# Changing a minibinder against an RpiB/LacA/LacB family isomerase

The target is an RpiB/LacA/LacB family sugar-phosphate isomerase from Micrococcaceae.

Target sequence: MRIHLAADHAGFDLAQSLLVELRERGHDVTYHGAPEFDDGDDFPKFTVAAGKAVVADEDLGKPSLGIIIGATGIGEQITANKVKGIRAVLGCNPASLKEARTHHDANVLTLGARTNTPAEALSLAETFLAEKFQFGEADVRRILHTAEFENSGTIEGWMIDTATGSTPS

Starting binder sequence: MEELKEIIKDLENMFQDIEEAKKEVVEELKDEGDEEEAEEINKEFMEILYHLMFAILKLKGIEKELEQ

Here is the predicted structure of the unmutated complex.
Amino acid sequence: MRIHLAADHAGFDLAQSLLVELRERGHDVTYHGAPEFDDGDDFPKFTVAAGKAVVADEDLGKPSLGIIIGATGIGEQITANKVKGIRAVLGCNPASLKEARTHHDANVLTLGARTNTPAEALSLAETFLAEKFQFGEADVRRILHTAEFENSGTIEGWMIDTATGSTPS
Amino acid sequence: MEELKEIIKDLENMFQDIEEAKKEVVEELKDEGDEEEAEEINKEFMEILYHLMFAILKLKGIEKELEQ
């Protein structure tokens, strides 16, 4: 799988661990975080870089996913979701990550280095990478309306509703 | 600008044509009692429509940025 990995200073050590582990498992991992530990860095630029790389791959028809590590991953989730085309979820447990992938087509996972050991973070990452979107009609409709709002500021896509089993507006 | 609007319109028409084709195929399979195959084919069409609508929405976003 093509993976875009990023971290700030709080996630730096965990990111280095995941980078090695994911590459050993045959993933194509590109790192977008700080090249060296920098206690004073700010996470948003790393988050945006990884998010944009995921979108750029998707725009070229290349499947890719993002993994972004911070202290808790919460700020990274918020910032990643401001990048057009990103659907970012915080990694809390395997069941919620399966839901995020299968029903929401999530393309970015955020993780907290303060709340996960390296083994726990790897397990959550593997769960996220293994699941696939199921293209359920209601799920597609909701994702596309969210994308409509993101791209044009409206939620009035009657073609989306018609194609996905809802009554046209 | 006019070319972009025409391209978007053409893509929307194609989206509708694909959706109609999906309805016809799925209904025929259901009428023949092939419920599992109908579900599988519907999922395949939904994947196509998903990616096509994303492309349409991005073009509409670009059009809005270019207007005035």
């Amino acid at each position: 799988m093509r993976i875009h990995l990023a971290a700030d200073h709080a996630g730096f050590d965990l990111a280095q661990s995941l980078l090695v582990e994911l590459r050993e498992r045959g993933h194509d991992v590109t790192y977008h975080g700080a090249p060296e530990f920098d206690d004073g860095d700010d996470f948003p630029k790393f988050t945006v870089a990884a998010g944009k790389a995921v979108v750029a791959d998707e725009d070229l028809g290349k499947p890719s996913l993002g993994i972004i590590i911070g202290a808790t991953g919460i700020g990274e989730q918020i910032t990643a979701n401001k990048v057009k085309g990103i659907r970012a979820v915080l990694g809390c447990n395997p069941a919620s990550l399966k839901e995020a992938r299968t029903h929401h087509d999530a393309n970015v996972l955020t993780l907290g280095a303060r709340t996960n050991t390296p083994a726990e973070a790897l397990s959550l990452a593997e769960t996220f990478l293994a699941e696939k979107f199921q293209f359920g009609e209601a799920d597609v409709r909701r994702i596309l309306h969210t994308a409509e709002f993101e791209n044009s500021g409206t939620i009035e896509g009657w073609m989306i509703d018609t194609a996905t089993g809802s009554t046209p507006s | 600008m006019e070319e972009l609007k025409e391209i978007i319109k053409d893509l929307e028409n194609m989206f509708q044509d694909i959706e109609e084709a999906k309805k016809e195929v799925v209904e025929e399979l259901k009428d023949e009692g092939d419920e599992e195959e109908a579900e599988e084919i519907n999922k395949e069409f939904m994947e196509i429509l998903y990616h096509l609508m994303f492309a349409i929405l991005k073009l509409k976003g670009i059009e809005k940025e270019l207007e005035q």

All structures and binding outcomes here are computed predictions, not measurements.

## 1. Phe15Tyr + Lys43Thr

The predicted effect of Phe15Tyr + Lys43Thr is neutral. On the binder's first helix, Phe15 lies against target Met159 and Ala163, whereas tyrosine meets target Trp158. On the second helix, Thr43 only grazes target Gln134, where lysine rested. Gains and losses may balance, and the start remains the best design so far.

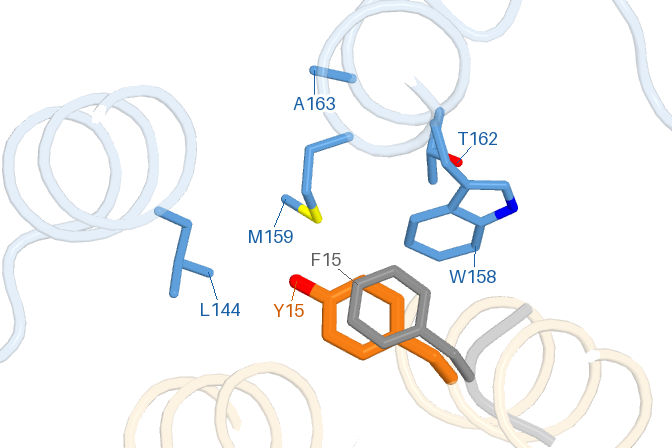
Phe15Tyr, with the old side chain gray, the new one orange, and target residues including Trp158, Met159 and Ala163 blue. Dashes in these pictures mark polar contacts in a single prediction; a bond that most other predictions lack is treated as absent in the text.

## 2. Glu47Gly + Leu57Ala

Glu47Gly + Leu57Ala has a negative predicted effect and is dropped. Both changes shrink side chains on the second helix: Gly47 nearly loses target Phe135, and Ala57 gives up leucine's packing against target Ala147 and Glu148. Less buried surface is a likely cause, and glycine may also loosen the helix.

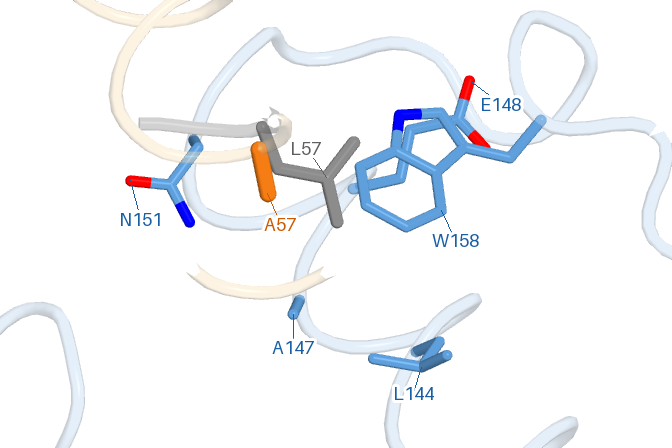
Leu57Ala beside target Ala147, Glu148 and Asn151.

## 3. Glu19Met + Leu57Arg

For Glu19Met + Leu57Arg, the predicted effect is negative. Arg57 forms a salt bridge with target Glu148 but leaves Ala147, while Met19, on the first helix, loses glutamate's contact with target Ala163. The binder shifts, and the new charge pair apparently cannot repay the lost packing.

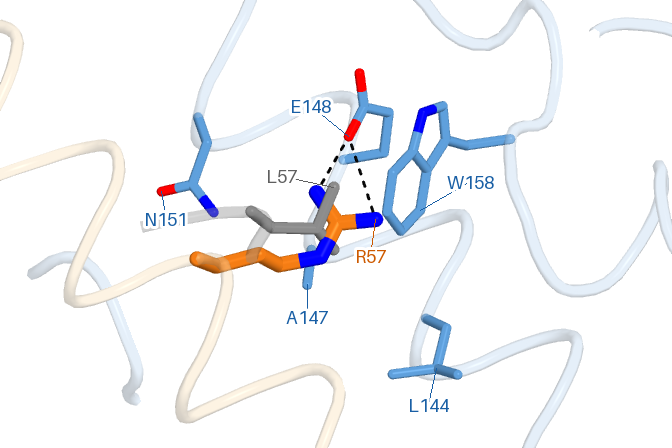
Leu57Arg with target Ala147, Glu148 and Trp158.

## 4. Gln16Ile + Phe54Val

Gln16Ile + Phe54Val makes little predicted difference and is not kept. Ile16, on the first helix, rests on target Met159 as glutamine did. On the second, Phe54 covers target Ile143, Leu144 and Ala147, but valine only brushes Leu144. Either the ring is dispensable or the more hydrophobic residue at 16 compensates.

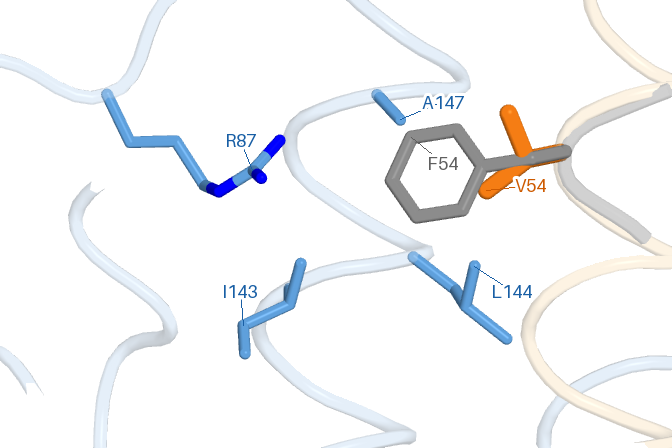
Phe54Val facing target Ile143, Leu144 and Ala147.

## 5. Glu47Met + Tyr50Trp

The predicted effect of Glu47Met + Tyr50Trp is negative. Tyr50, on the second helix, sits among target Phe133, Phe135, Val140, Ile143 and Leu144 and hydrogen bonds to Asp105. Tryptophan retains most of this packing but loses the bond, and the binder moves, shedding first-helix contacts. Met47 still meets target Phe135, so suspicion falls mainly on the bulkier ring and its lack of a hydroxyl.

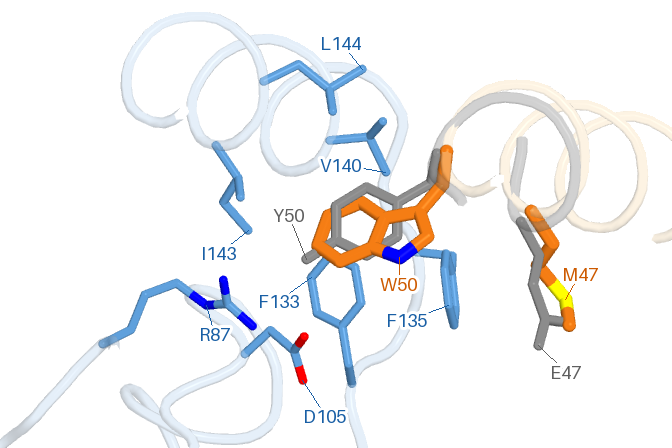
Tyr50Trp and Glu47Met among target Asp105, Phe133, Phe135 and Val140.

## 6. Glu12Asp + Phe54Ala

With Glu12Asp + Phe54Ala, the predicted effect is negative. The shorter Asp12 loses target Met159, and Ala54 leaves the target's Ile143, Leu144 and Ala147 patch. The binder shifts, and its Phe15 and Gln16 also part from Met159. Trimming both helices together may remove too much support.

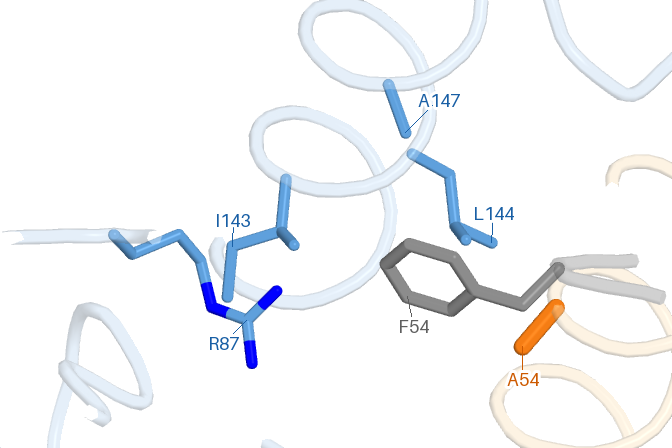
Phe54Ala opposite target Ile143, Leu144 and Ala147.

## 7. Glu19Asp + Leu57Asn

Glu19Asp + Leu57Asn comes out negative in the prediction. Asp19 gives up target Ala163, and Asn57 only skims target Ala147 and Asn151. Asparagine is close to leucine in size but polar, which suggests that this site prefers hydrocarbon, although the change at 19 may contribute.

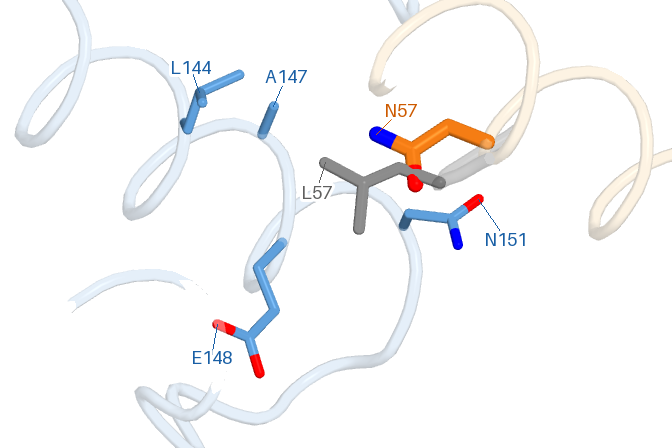
Leu57Asn near target Ala147, Glu148 and Asn151.

## 8. Phe15Met + Leu49Phe

The predicted effect is neutral for Phe15Met + Leu49Phe. Leu49, on the second helix, hardly reaches the target, while phenylalanine contacts its Val140, Leu144, Ile160, Ala163 and Thr164. Met15 holds target Met159 but loses Ala163. A broader set of contacts need not improve a design, and this mutant is set aside.

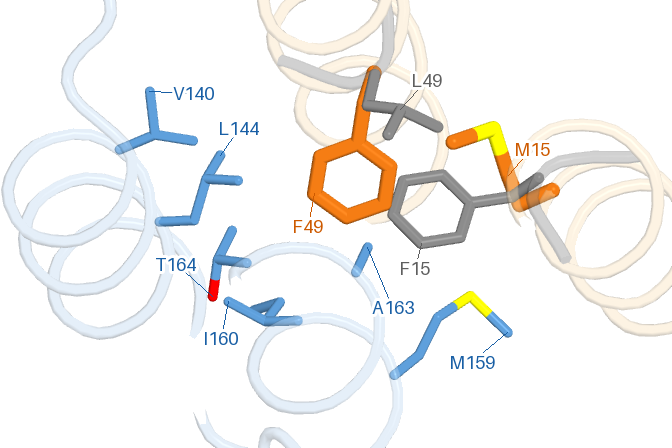
Leu49Phe and Phe15Met with target Val140, Leu144, Met159 and Ala163.

## 9. Lys23Leu + Leu57Met

Lys23Leu + Leu57Met leaves the prediction about level. Binder position 23 loses only a faint contact with target Thr162. Met57 lies against target Ala147 and Glu148 just as leucine does, consistent with a site that accepts another sizeable nonpolar side chain.

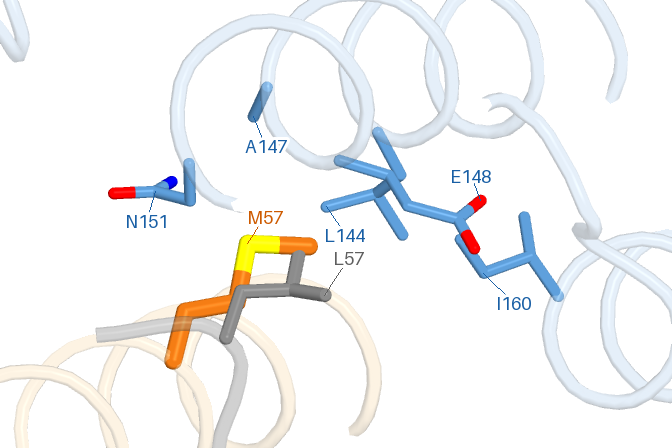
Leu57Met beside target Ala147 and Glu148.

## 10. Leu49Met + Tyr50Asn

Leu49Met + Tyr50Asn has a strongly negative predicted effect. The binder cannot be placed reliably, so there are no new contacts to read. Since binder position 49 tolerated phenylalanine, the likelier cause is the loss of Tyr50, whose hydrophobic pocket a small amide would fill poorly.

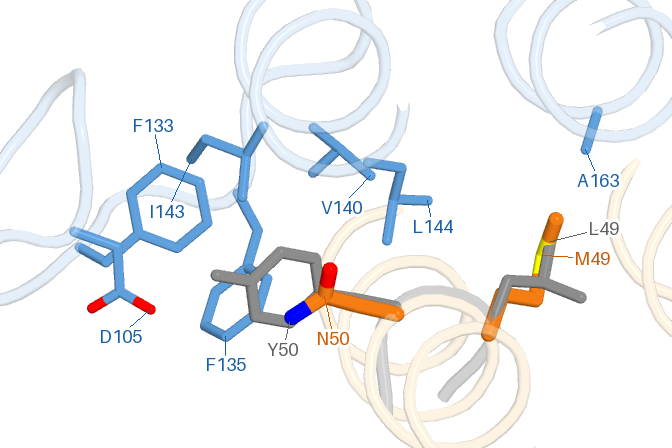
Tyr50Asn and Leu49Met with target Asp105, Phe135, Val140 and Ala163.

## 11. Lys43Leu + His51Tyr

For Lys43Leu + His51Tyr, the predicted effect is neutral. Leu43 loosens the contact with target Gln134, while Tyr51 settles against target Phe135, which histidine only grazed. This looks like an even exchange along the second helix, and neither change is kept.

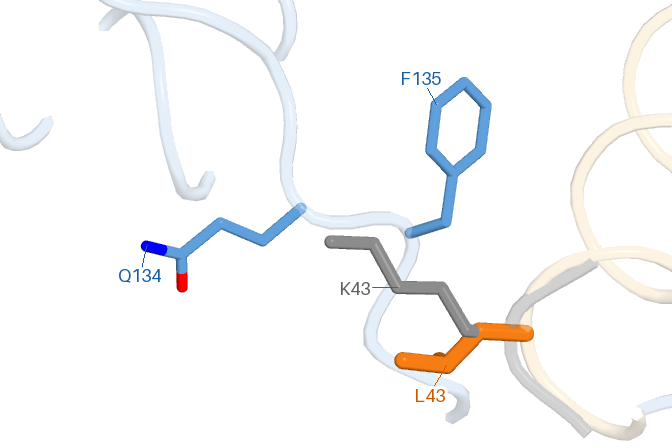
Lys43Leu next to target Gln134 and Phe135.

## 12. Lys43Asn + Glu47Arg

The predicted effect of Lys43Asn + Glu47Arg is negative. Asn43 leaves target Gln134, Arg47 stays on target Phe135, and binder Lys64 loses its hydrogen bond to the backbone of target Ser152. Similar losses occur in neutral mutants, so the contacts explain little. The charge reversal at 47 is one possible cause.

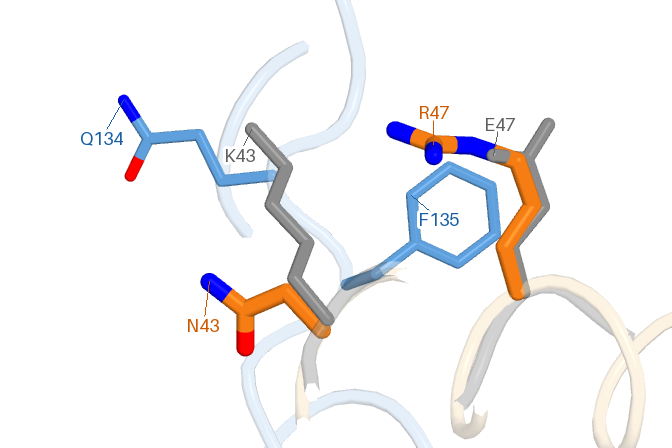
Lys43Asn and Glu47Arg alongside target Gln134 and Phe135.

## 13. Tyr50Leu + Leu57Gly

With Tyr50Leu + Leu57Gly, the predicted effect is strongly negative, and no trustworthy binding arrangement emerges. Leucine cannot reproduce tyrosine's hydrogen bond to target Asp105, and glycine has no side chain to lay on target Ala147. Both losses plausibly matter.

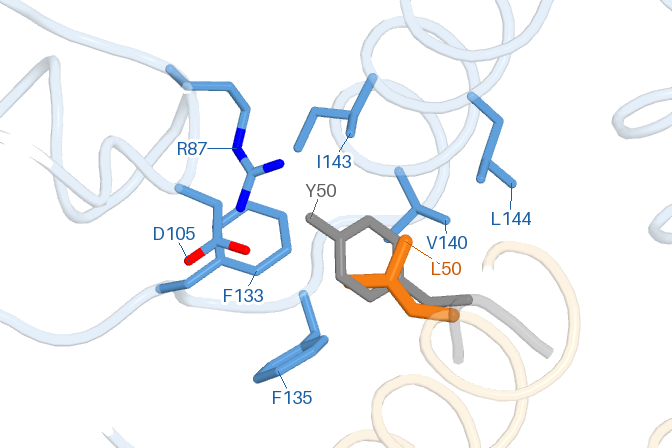
Tyr50Leu among target Asp105, Phe133, Phe135 and Ile143.

## 14. Glu3Arg + Glu19Gly

Glu3Arg + Glu19Gly has a positive predicted effect. Binder position 3 has no stable target contact before or after, and Gly19 only brushes target Ala163. The gains lie nearby: binder Phe15 reaches target Ile160, and binder Gln16 meets target Thr162 and hydrogen bonds to the Met159 backbone. Binder Lys22 and Lys64 lose their bonds to the target backbone.

Removing the glutamate side chain may let the first helix settle closer, though a charge effect from Arg3 cannot be excluded. Both changes carry forward in the best design so far.

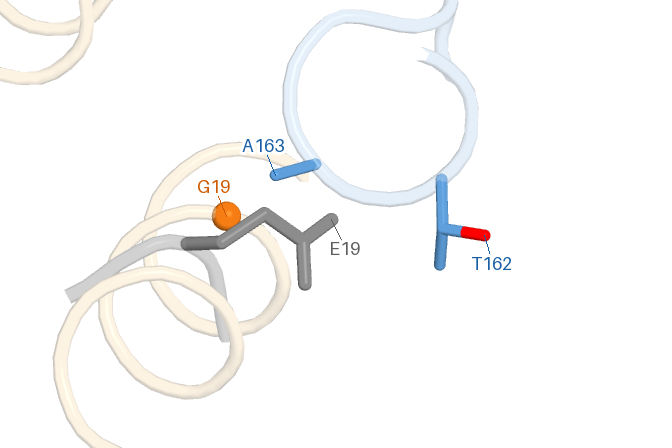
Glu19Gly beside target Thr162 and Ala163.

## 15. Gln16Leu + Ala55Lys

The predicted effect of Gln16Leu + Ala55Lys is positive. Leu16 gives up glutamine's hydrogen bond but keeps packing against target Met159 and Thr162 and adds Trp158, a largely nonpolar setting suited to leucine. On the second helix, Lys55 hydrogen bonds to the backbone of target Asp59, where alanine made no lasting contact. Either change could supply the gain, and both join the best design so far.

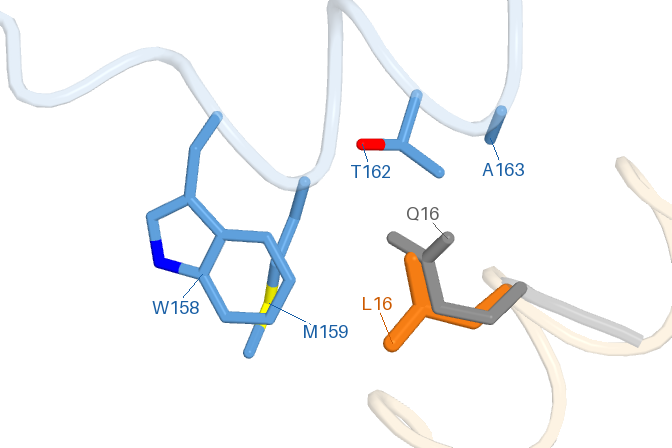
Gln16Leu with target Trp158, Met159 and Thr162.

## 16. Asp17Ala + Asn42Gln

Asp17Ala + Asn42Gln is neutral in the prediction and is not adopted. Binder position 17 stays off the target. Gln42 loses asparagine's hydrogen bond to target Glu137, while binder Lys22 regains its bond to the backbone of target Ala163, perhaps offsetting the loss.

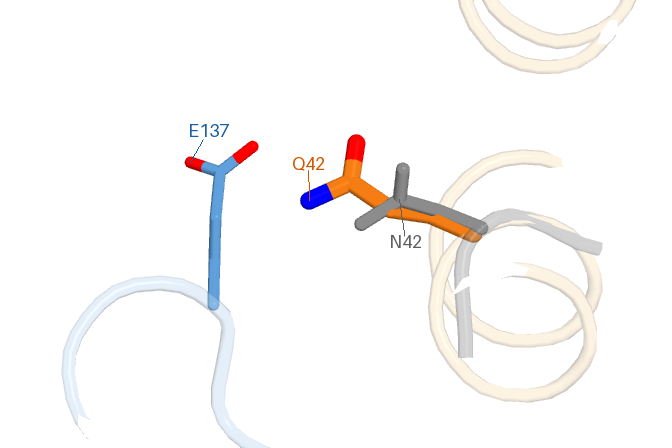
Asn42Gln near target Glu137.

## 17. Asn42Lys + Tyr50Glu

For Asn42Lys + Tyr50Glu, the predicted effect is strongly negative. The binder shifts, Lys42 loses the bond to target Glu137, and Glu50 retains only a glancing contact with target Phe135. A carboxylate is probably unwelcome in tyrosine's pocket, where it would be buried among hydrophobic groups beside the target's like-charged Asp105.

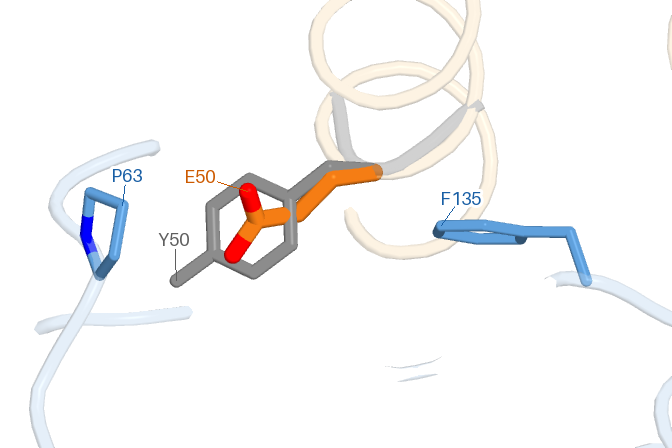
Tyr50Glu, with the old binder overlaid on the new pose, near target Pro63 and Phe135.

## 18. Phe54Met + Leu57Ile

Phe54Met + Leu57Ile has essentially no predicted effect. Met54 holds target Leu144 and Ala147 but loses Ile143, and Ile57 holds target Ala147 and Asn151 but loses Glu148. Enough nonpolar cover seems to remain, but the best design so far is unchanged.

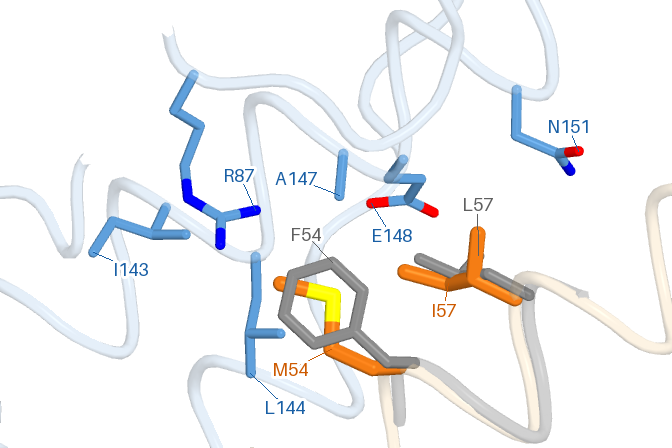
Phe54Met and Leu57Ile along target Leu144, Ala147 and Asn151.

## 19. Phe15His + Phe54Ile

The predicted effect of Phe15His + Phe54Ile is negative. The more polar His15 loses target Met159 and Ile160, binder Leu16 leaves target Trp158, and Ile54 keeps only target Leu144. A new salt bridge from binder Glu65 to target Lys84 does not rescue the mutant. Because valine was tolerated at 54, histidine may be the costlier change, though neither is tested alone.

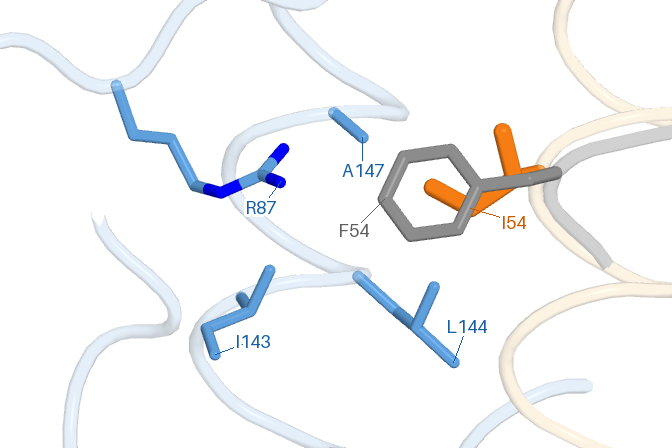
Phe54Ile facing target Ile143, Leu144 and Ala147.

## What this target wants from a binder

The best design overall is mutant 15, carrying Glu3Arg + Gln16Leu + Glu19Gly + Ala55Lys. Relative to the start, the predicted effect is strongly positive, and the interface is modelled with confidence.

Final sequence: MERLKEIIKDLENMFLDIGEAKKEVVEELKDEGDEEEAEEINKEFMEILYHLMFKILKLKGIEKELEQ

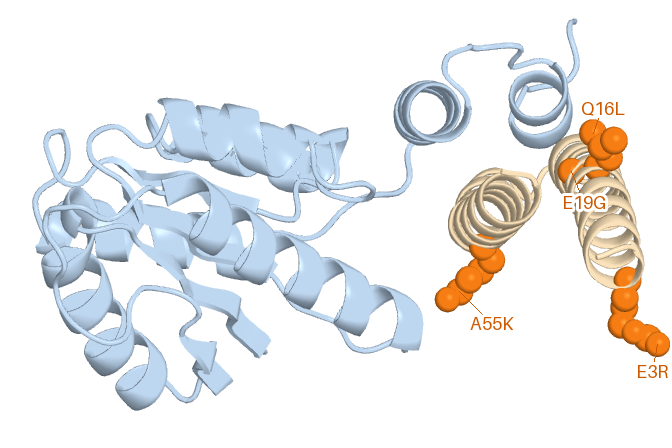
The final complex, with the target pale blue, the binder pale orange, and side chains that differ from the start as orange spheres.

Above all, the predictions favor tyrosine at binder position 50, with its ring among target Phe133, Phe135, Val140, Ile143 and Leu144 and a hydrogen bond to Asp105. Every mutant replacing it fares worse, and far worse without an aromatic ring, although each carries a second change.

Farther along that helix, they favor nonpolar side chains at 54 and 57, covering the target from Ile143 to Asn151. Phenylalanine and leucine serve, and methionine is tolerated at either. Mutants with alanine at either position, or with glycine, asparagine or arginine at 57, lose ground.

On the first helix, the favored combination is hydrophobic Phe15 and Leu16 against the target stretch from Trp158 to Ala163, with tiny Gly19 beside them. Around this core, binder Lys22 and Asn42 pair with target Glu137, and binder Lys55 and Lys58 with target Asp59. Binder Glu47 is prudent to keep, since all mutants altering it do worse, though its own part is never isolated. Overall, the predictions favor preserving the central packing and adjusting its edges, and they discourage trading that packing for small, polar or charged side chains.